# Tuning a minibinder against a DUF3887 protein

The target is a DUF3887 domain-containing protein from Halalkalibacter, and the sequence used here may cover just one domain.

Target sequence: MNMKKYVSVFAAGLIALMLASCGNEEGDAGNTEGVEEKERIAETFIQQLADGNYNEAREQFDETMREAISETELAQTWEEIELQLGAFIEYEYQSTEVEDGFTIVLLEGLFEGQDVILSVSINENDEISGFYIH

The site spans a helical stretch and neighbouring strands. The target's helices offer nonpolar side chains such as M65, I81 and L85 alongside acidic E73 and E80, while one strand presents F131, Y132 and I133. The binder has 67 residues and initially makes contact mostly through its second and fourth helices.

Starting binder: DIRERFFNGNPPHAYFFLEFIEEMKEAVEEGKGKEELEEIYERYKEAAPEGHLLLEVVYRVMLRKLQ

The two are predicted to dock like this:
């Protein structure tokens, strides 16, 4: 087993999540702006994959992700996703959770053949540190 | 155990998929064959909480590299 990896945030489906977006008393700036930017990063990442901009998408990774996944491998992975699910149509924001220093953004991904939940995890430096599909 | 590392009641970990990819790539780089890749895939599939679609995608991508 590989023990050297940071162990932090994980597949959002189990976190269930997350209905929990109820904190609506405070429409204040500050803390909310940090989360909104990470939500925008996650959405941009998915759109970059959908547009075939794999180099740009990969540049949003943290160093660990970037070392693990080459541009070619990212492209091959997204192409296989579309082969199995049909062409990507659009995403729809679903929820955000902050846990252990990570922001986990869930997007509904609408593909021609089926819809899935796309989970994008983002660290405190605005870098993508995880990706998963439910 | 993989499941305990990623799902043991603590906050979930962002790196489940990354660990899978790294194990697959290491196996390919070491010259392992389809049987080893299948063993890795089955272990992570068993640990996956809500589905294994992305794991299967990556597994198929890695199998093509063996050709």
């Amino acid at each position: 087993m590989n023990m050297k990896k940071y162990v932090s945030v994980f597949a959002a489906g189990l976190i269930a999540l997350m209905l929990a977006s109820c904190g609506n008393e405070e429409g204040d700036a500050g803390n909310t702006e940090g989360v909104e930017e990470k939500e925008r990063i996650a959405e941009t990442f998915i759109q970059q994959l959908a547009d075939g901009n794999y180099n740009e998408a990969r540049e949003q990774f943290d160093e660990t992700m970037r070392e693990a996944i080459s541009e070619t491998e990212l492209a091959q992975t997204w192409e296989e996703i579309e082969l199995q699910l049909g062409a990507f149509i659009e995403y729809e924001y679903q929820s955000t959770e902050v846990e252990d220093g990570f922001t986990i953004v869930l997007l509904e991904g609408l593909f021609e053949g089926q819809d899935v939940i796309l989970s994008v995890s983002i660290n405190e430096n605005d870098e993508i540190s995880g990706f998963y599909i439910h | 155990d993989i499941r305990e590392r990623f799902f043991n009641g603590n906050p979930p970990h962002a790196y489940f998929f990354l660990e899978f990819i790294e194990e697959m790539k290491e196996a390919v780089e070491e010259g392992k064959g389809k049987e080893e890749l299948e063993e890795i895939y089955e272990r992570y599939k068993e640990a996956a909480p809500e589905g294994h679609l992305l794991l299967e995608v990556v597994y198929r991508v890695m199998l093509r590299k063996l050709q």

All structures and binding effects here are computed rather than measured, so they could be mistaken. Each variant is compared with the working design, the best one so far.

## I to L at position 2, L to F at position 55

If these substitutions are introduced, binding is predicted to improve, and the variant becomes the working design. Neither new side chain steadily touches the target, so local contacts do not explain the gain. The pose shifts: binder E50 gains a backbone hydrogen bond to target Y132 and binder L53 reaches target I133, while binder P12 and F16 lose their packing.

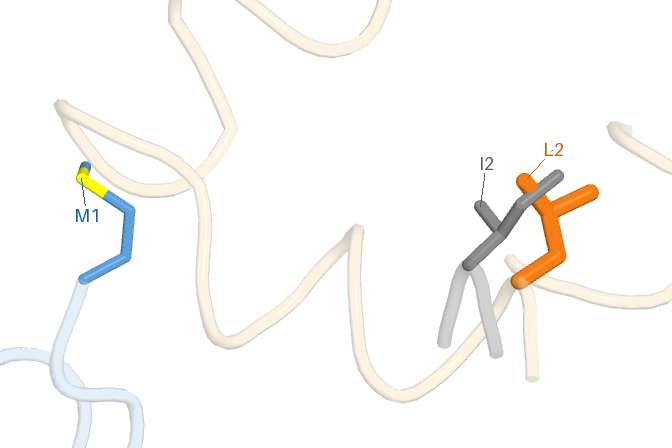
I to L at binder position 2 with target M1, showing the old side chain in gray, the new in orange and the target in blue. Throughout, dashed lines are the polar contacts of just the one model drawn; only those that persist from model to model count as bonds in the text.

## K to E at position 25, G to S at 51, L to F at 53

In the model, this trio appears to compromise binding severely, leaving no reliable pose. Binder K25 had a salt bridge to target E73 and a hydrogen bond to the target's A68 backbone, and glutamate would put like charges together. Binder G51, hydrogen-bonded to target Y132, and L53, resting on target L85 and I133, both grow bulkier. Any of the three could be responsible.

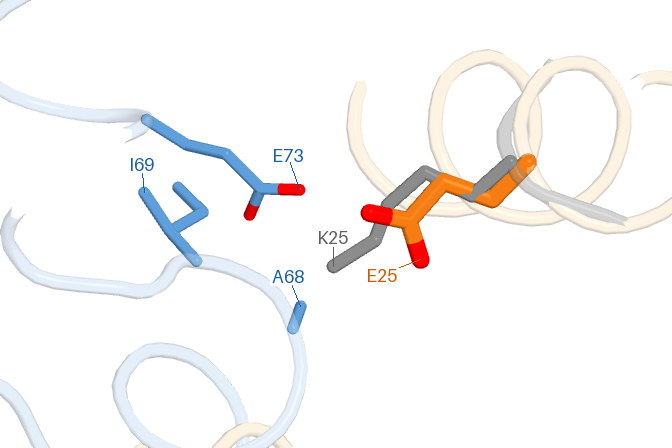
K to E at position 25, overlaid on the working design's pose near target A68, I69 and E73.

## V to A at position 57

V to A at position 57 makes predicted binding stronger and is carried forward. Valine lay against target T77, E80 and I81, whereas alanine touches only E80, and two contacts elsewhere also disappear. Lost contacts hardly explain a gain, but a smaller side chain may let the helices sit together more comfortably.

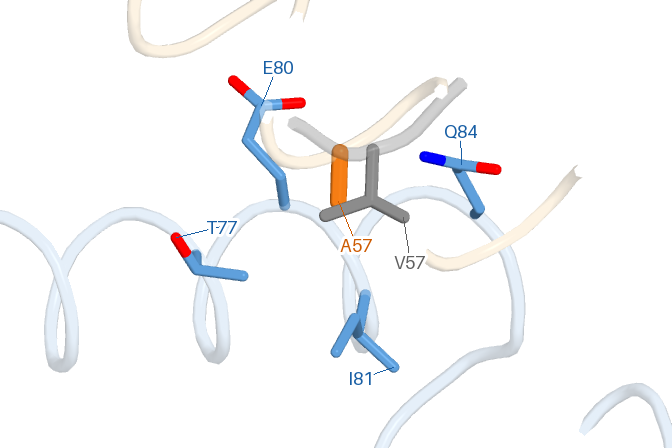
V to A at position 57 with target T77, E80, I81 and Q84.

## P to V at position 11, K to Y at position 25

This variant loses much of its predicted affinity, and the model cannot place it with confidence. Binder P11 had nestled against target F102 and S121, and valine lacks its backbone constraint. Tyrosine at 25 cannot replace the salt bridge to target E73. The two effects cannot be separated.

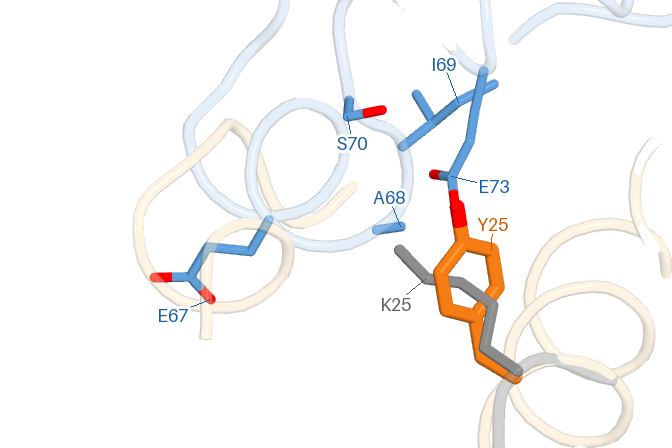
K to Y at position 25, overlaid on the working design's pose near target A68, I69 and E73.

## E to H at position 56, A to M at 57, K to I at 65

With these three substitutions, binding is expected to weaken sharply, and no dependable pose emerges. Binder E56 had leaned on target Q84. Methionine adds bulk beside target E80, where trimming had helped, and isoleucine removes binder K65's charge pairing with target E73. Crowding and lost attraction may both contribute.

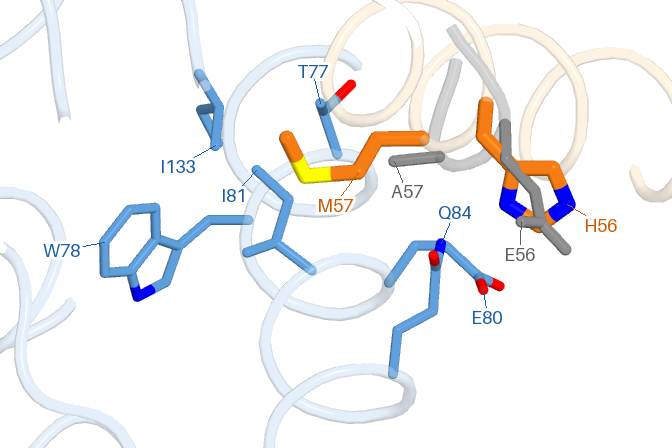
A to M at position 57 and E to H at 56, overlaid on the working design's pose near target E80, I81 and Q84.

## K to R at position 65

In the calculations, K to R at position 65 appears to compromise binding. Arginine keeps the salt bridge to target E73 but loses lysine's packing against it, and the pose shifts. Charge alone seems insufficient here: lysine's slimmer end may fit better than arginine's broad, flat group.

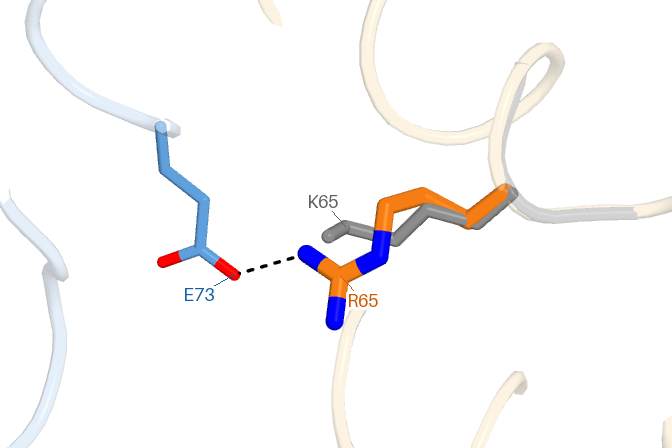
K to R at position 65 with target E73.

## L to M at position 18, R to Q at position 64

Together, these substitutions make modelled binding weaker. Methionine preserves leucine's contact with target M65. Neutral glutamine, however, gives up binder R64's salt bridges to target E79 and E80 and only brushes the surface. Lost charge is a plausible cause, though binder L54 and A57 also shed some packing.

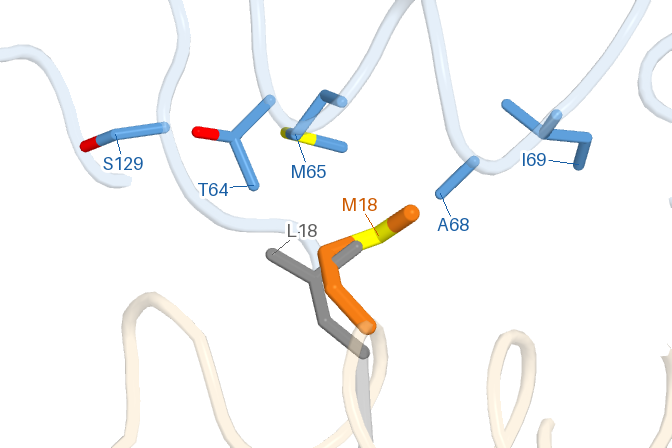
L to M at position 18 with target T64, M65 and A68.

## F to L at position 17, A to Y at 48, L to F at 54

This variant suffers a large drop in predicted affinity and has no convincing pose. Binder F17 and A48 only grazed the target, but L54 was seated against target F131, Y132 and I133. A rigid ring might not fit there, although the other two substitutions could also disturb the interface or fold.

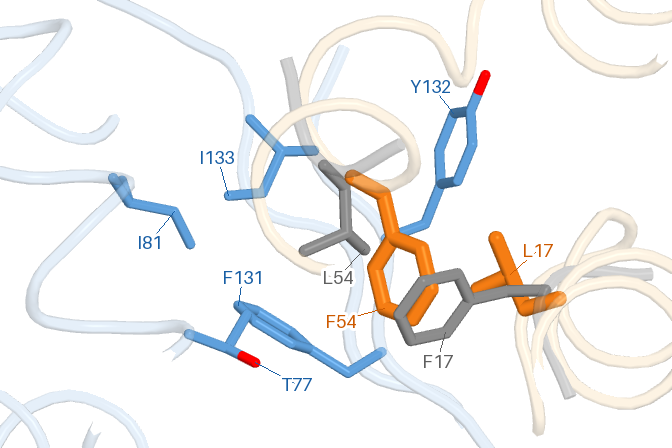
L to F at position 54 and F to L at 17, overlaid on the working design's pose near target F131, Y132 and I133.

## F to L at position 17, K to R at position 25

If this pair is introduced, binding is predicted to weaken greatly, again without a trustworthy pose. Arginine keeps the charge at 25 but may not reproduce lysine's fit between target A68 and E73. Leucine at 17 also featured in the previous variant, so binder F17 may matter more than its light touch on target F131 suggests.

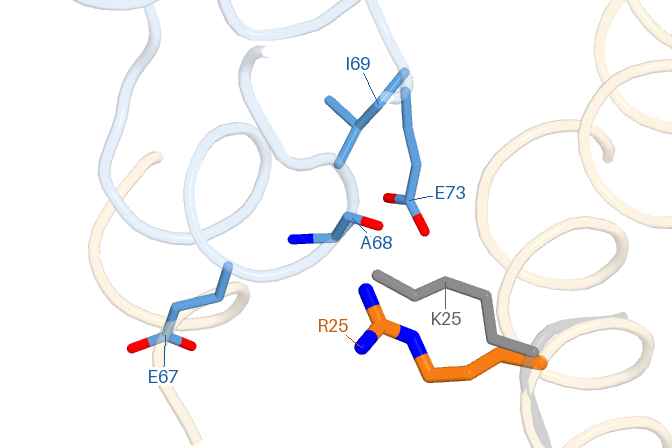
K to R at position 25, overlaid on the working design's pose near target A68, I69 and E73.

## F to M at position 6, M to L at 62, K to P at 65

According to the model, this combination appears to compromise binding. Position 6 loses its hold on target Y132, while position 62 remains at the fringe of target E73. Proline at 65 removes the E73 salt bridge and may fray the helix end. New packing by binder I21, V61 and R64 apparently does not compensate.

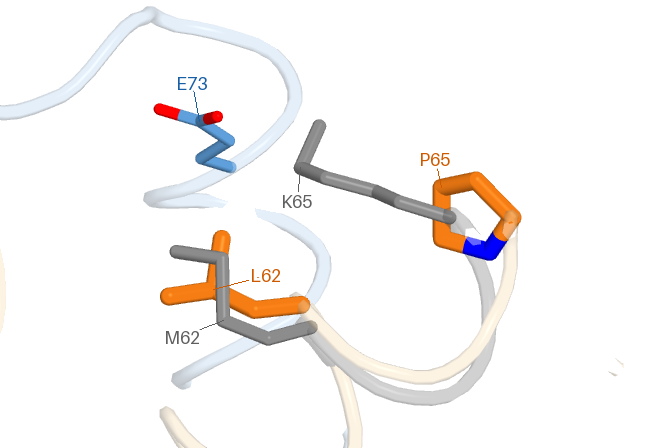
K to P at position 65 and M to L at 62 with target E73.

## A to E at position 14

A to E at position 14 leaves predicted binding about the same, so the working design keeps alanine. Glutamate trades packing on target G130 for a hydrogen bond to target S119. Elsewhere, binder I21 gains a contact and P11 loses one. The new bond may only offset the cost of shielding a charge from water.

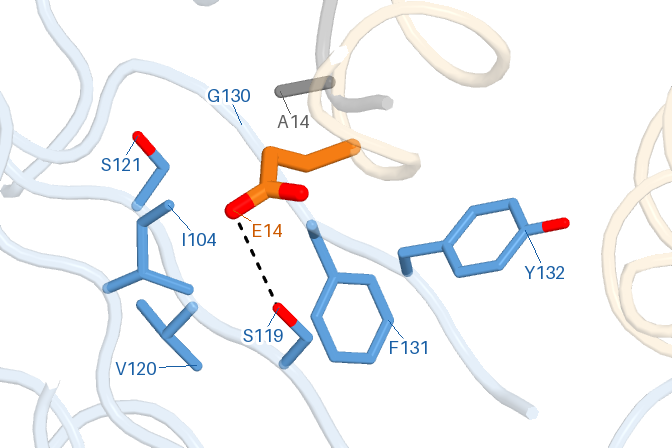
A to E at position 14 with target S119, G130 and F131.

## L to K at position 18, R to K at 60, R to K at 64

The triple-lysine variant roughly keeps its predicted affinity and is not adopted. Binder K18 still lies against target M65, probably using its hydrocarbon stem, and adds packing and a hydrogen bond to target T64. Binder K60 preserves the contact with target E80, but K64 loses arginine's salt bridges. Gains and losses may cancel.

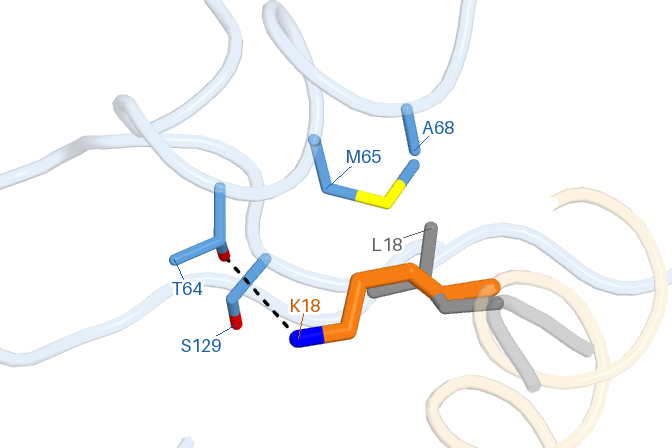
L to K at position 18 with target T64, M65 and A68.

## E to D at position 50, L to H at position 54

With these substitutions, binding is expected to weaken dramatically, and the pose becomes uncertain. Aspartate shortens a side chain that rested on target H134. Histidine puts a polar ring where leucine met target F131, Y132 and I133. Both rings tried at 54 accompany steep losses, suggesting a preference for leucine, though neither is tested alone.

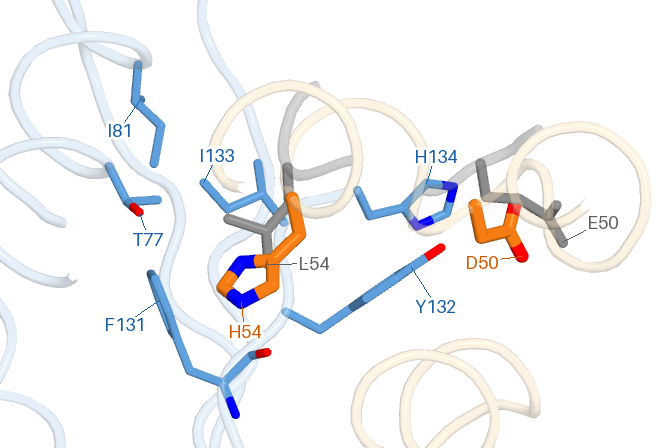
L to H at position 54 and E to D at 50, overlaid on the working design's pose near target F131, Y132, I133 and H134.

## Y to F at position 15, M to F at position 62

In the model, this pair appears to boost binding, and both enter the working design. Binder Y15 had no lasting contact, whereas F15 settles on target F102 as binder P11 leaves it. Dropping the hydroxyl may suit that nonpolar neighbour. Binder F62 still only skims target E73, but I21, F55 and V61 gain packing, so the credit cannot be assigned to one substitution.

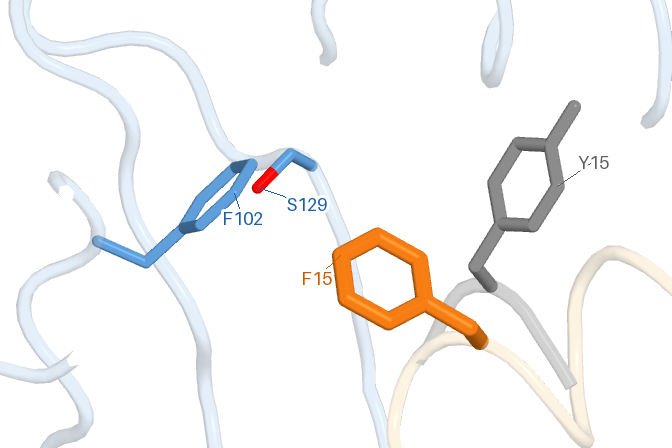
Y to F at position 15 with target F102 and S129.

## E to D at position 22, R to E at position 64

These substitutions make computed binding weaker. Position 22 is marginal before and after. At 64, glutamate replaces a salt bridge to target E80 with likely repulsion. Binder H13 gains a hydrogen bond to target S119, but F15 and V61 lose packing. The lysine, glutamine and glutamate results together hint that positive charge at 64 matters more than a particular bridge.

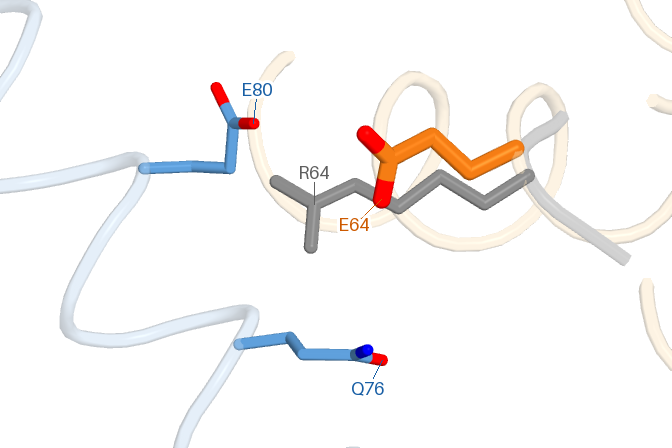
R to E at position 64 with target Q76 and E80.

## H to K at position 13, A to E at 14, L to I at 53

This variant gains predicted affinity and becomes the working design. Binder K13 retains histidine's contact with target Y132. Where alanine barely reached the strands, binder E14 packs broadly, hydrogen-bonds to target S119 and makes a backbone-to-backbone bond with target F131. Binder I53 keeps leucine's contacts with target Q84 and L85, adding I133 and a backbone hydrogen bond to Q84. Binder R3 also pairs with target D62.

Glutamate at 14 was neutral alone in an earlier design, so it may need these surroundings, or its companions may supply the gain.

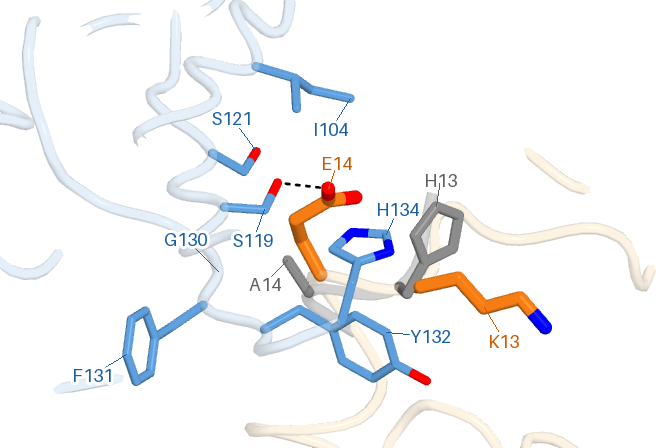
A to E at position 14 and H to K at 13 with target S119, F131 and Y132.

## L to P at position 18

If L to P at position 18 is introduced, binding is predicted to weaken substantially. Proline still touches target T64 and M65, but it lacks the backbone NH a helix needs and probably distorts the second helix. The pose shifts, breaking binder E14's backbone bond to target F131, F16's packing on target Y132 and R3's bridge to target D62. A regained bridge from binder K25 to target E73 does not rescue it.

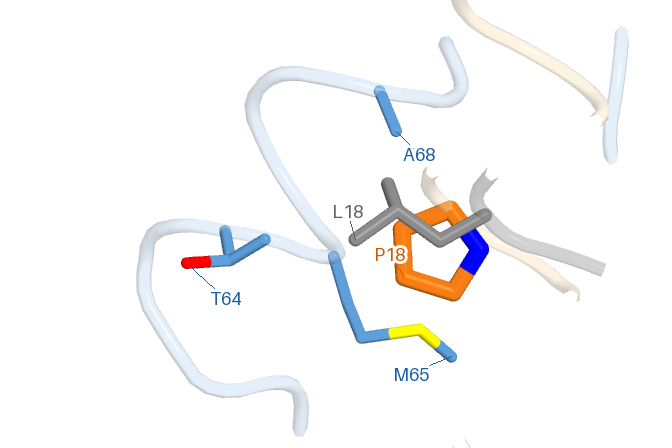
L to P at position 18 with target T64, M65 and A68.

## F to L at position 6, K to N at 25, E to M at 50

In the calculations, this trio appears to compromise binding badly, with no credible pose. Binder F6 had rested on target D100 and E50 on target Y132. Binder K25 now hydrogen-bonds to the target's E67 backbone, which the shorter asparagine may not reach. Every replacement of K25 accompanies a large loss, though always alongside other substitutions.

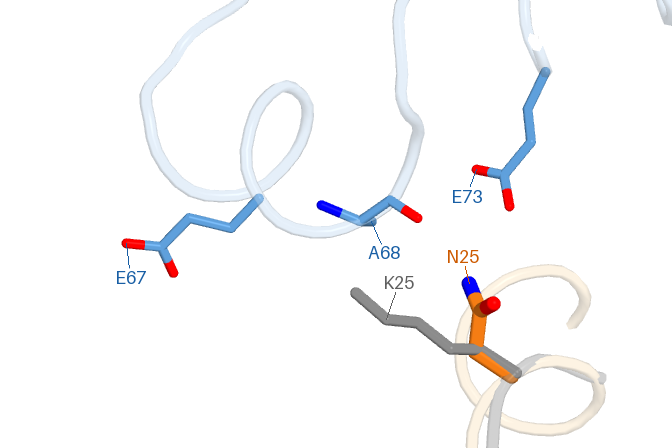
K to N at position 25, overlaid on the working design's pose near target E67, A68 and E73.

## What this target wants

The best design is the variant that adds K13, E14 and I53, retaining the earlier L2, F15, F55, A57 and F62. It is predicted to bind far better than the start, with a confidently modelled interface.

Final binder: DLRERFFNGNPPKEFFFLEFIEEMKEAVEEGKGKEELEEIYERYKEAAPEGHILFEAVYRVFLRKLQ

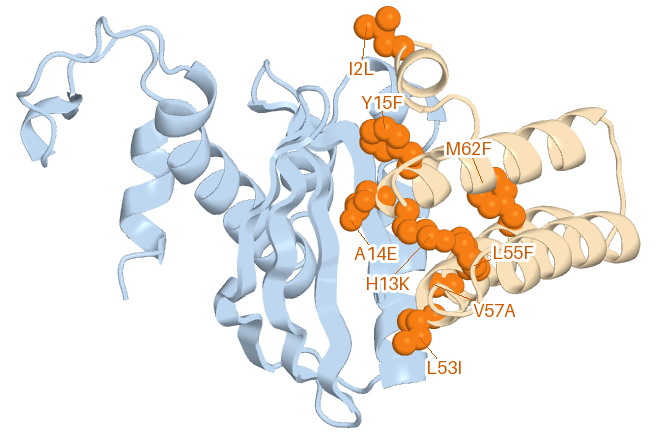
The final complex, with the target pale blue, the binder pale orange and side chains that differ from the start as orange spheres.

The predictions favor nonpolar packing across the target's strands and helices. Binder L54 covers target F131, Y132 and I133, binder I53 meets target L85, and binder F15 meets target F102. Binder F17, L18 and I21 cover the patch around target M65 and I69. Position 57 does best small, and position 14 can hold a glutamate that bonds to target S119.

Along the target's acidic helix, the models favor positive charge: lysine at binder position 65 for target E73, arginine or possibly lysine at 64 near target E80, and lysine at 25 for the nearby target backbone.

The clearest things to avoid are proline at binder position 18 and arginine at 65. On the less direct evidence of combined substitutions, the predictions also disfavor replacing binder K25 or F17, rings at 54, bulk at 57, and a neutral or acidic side chain at 64.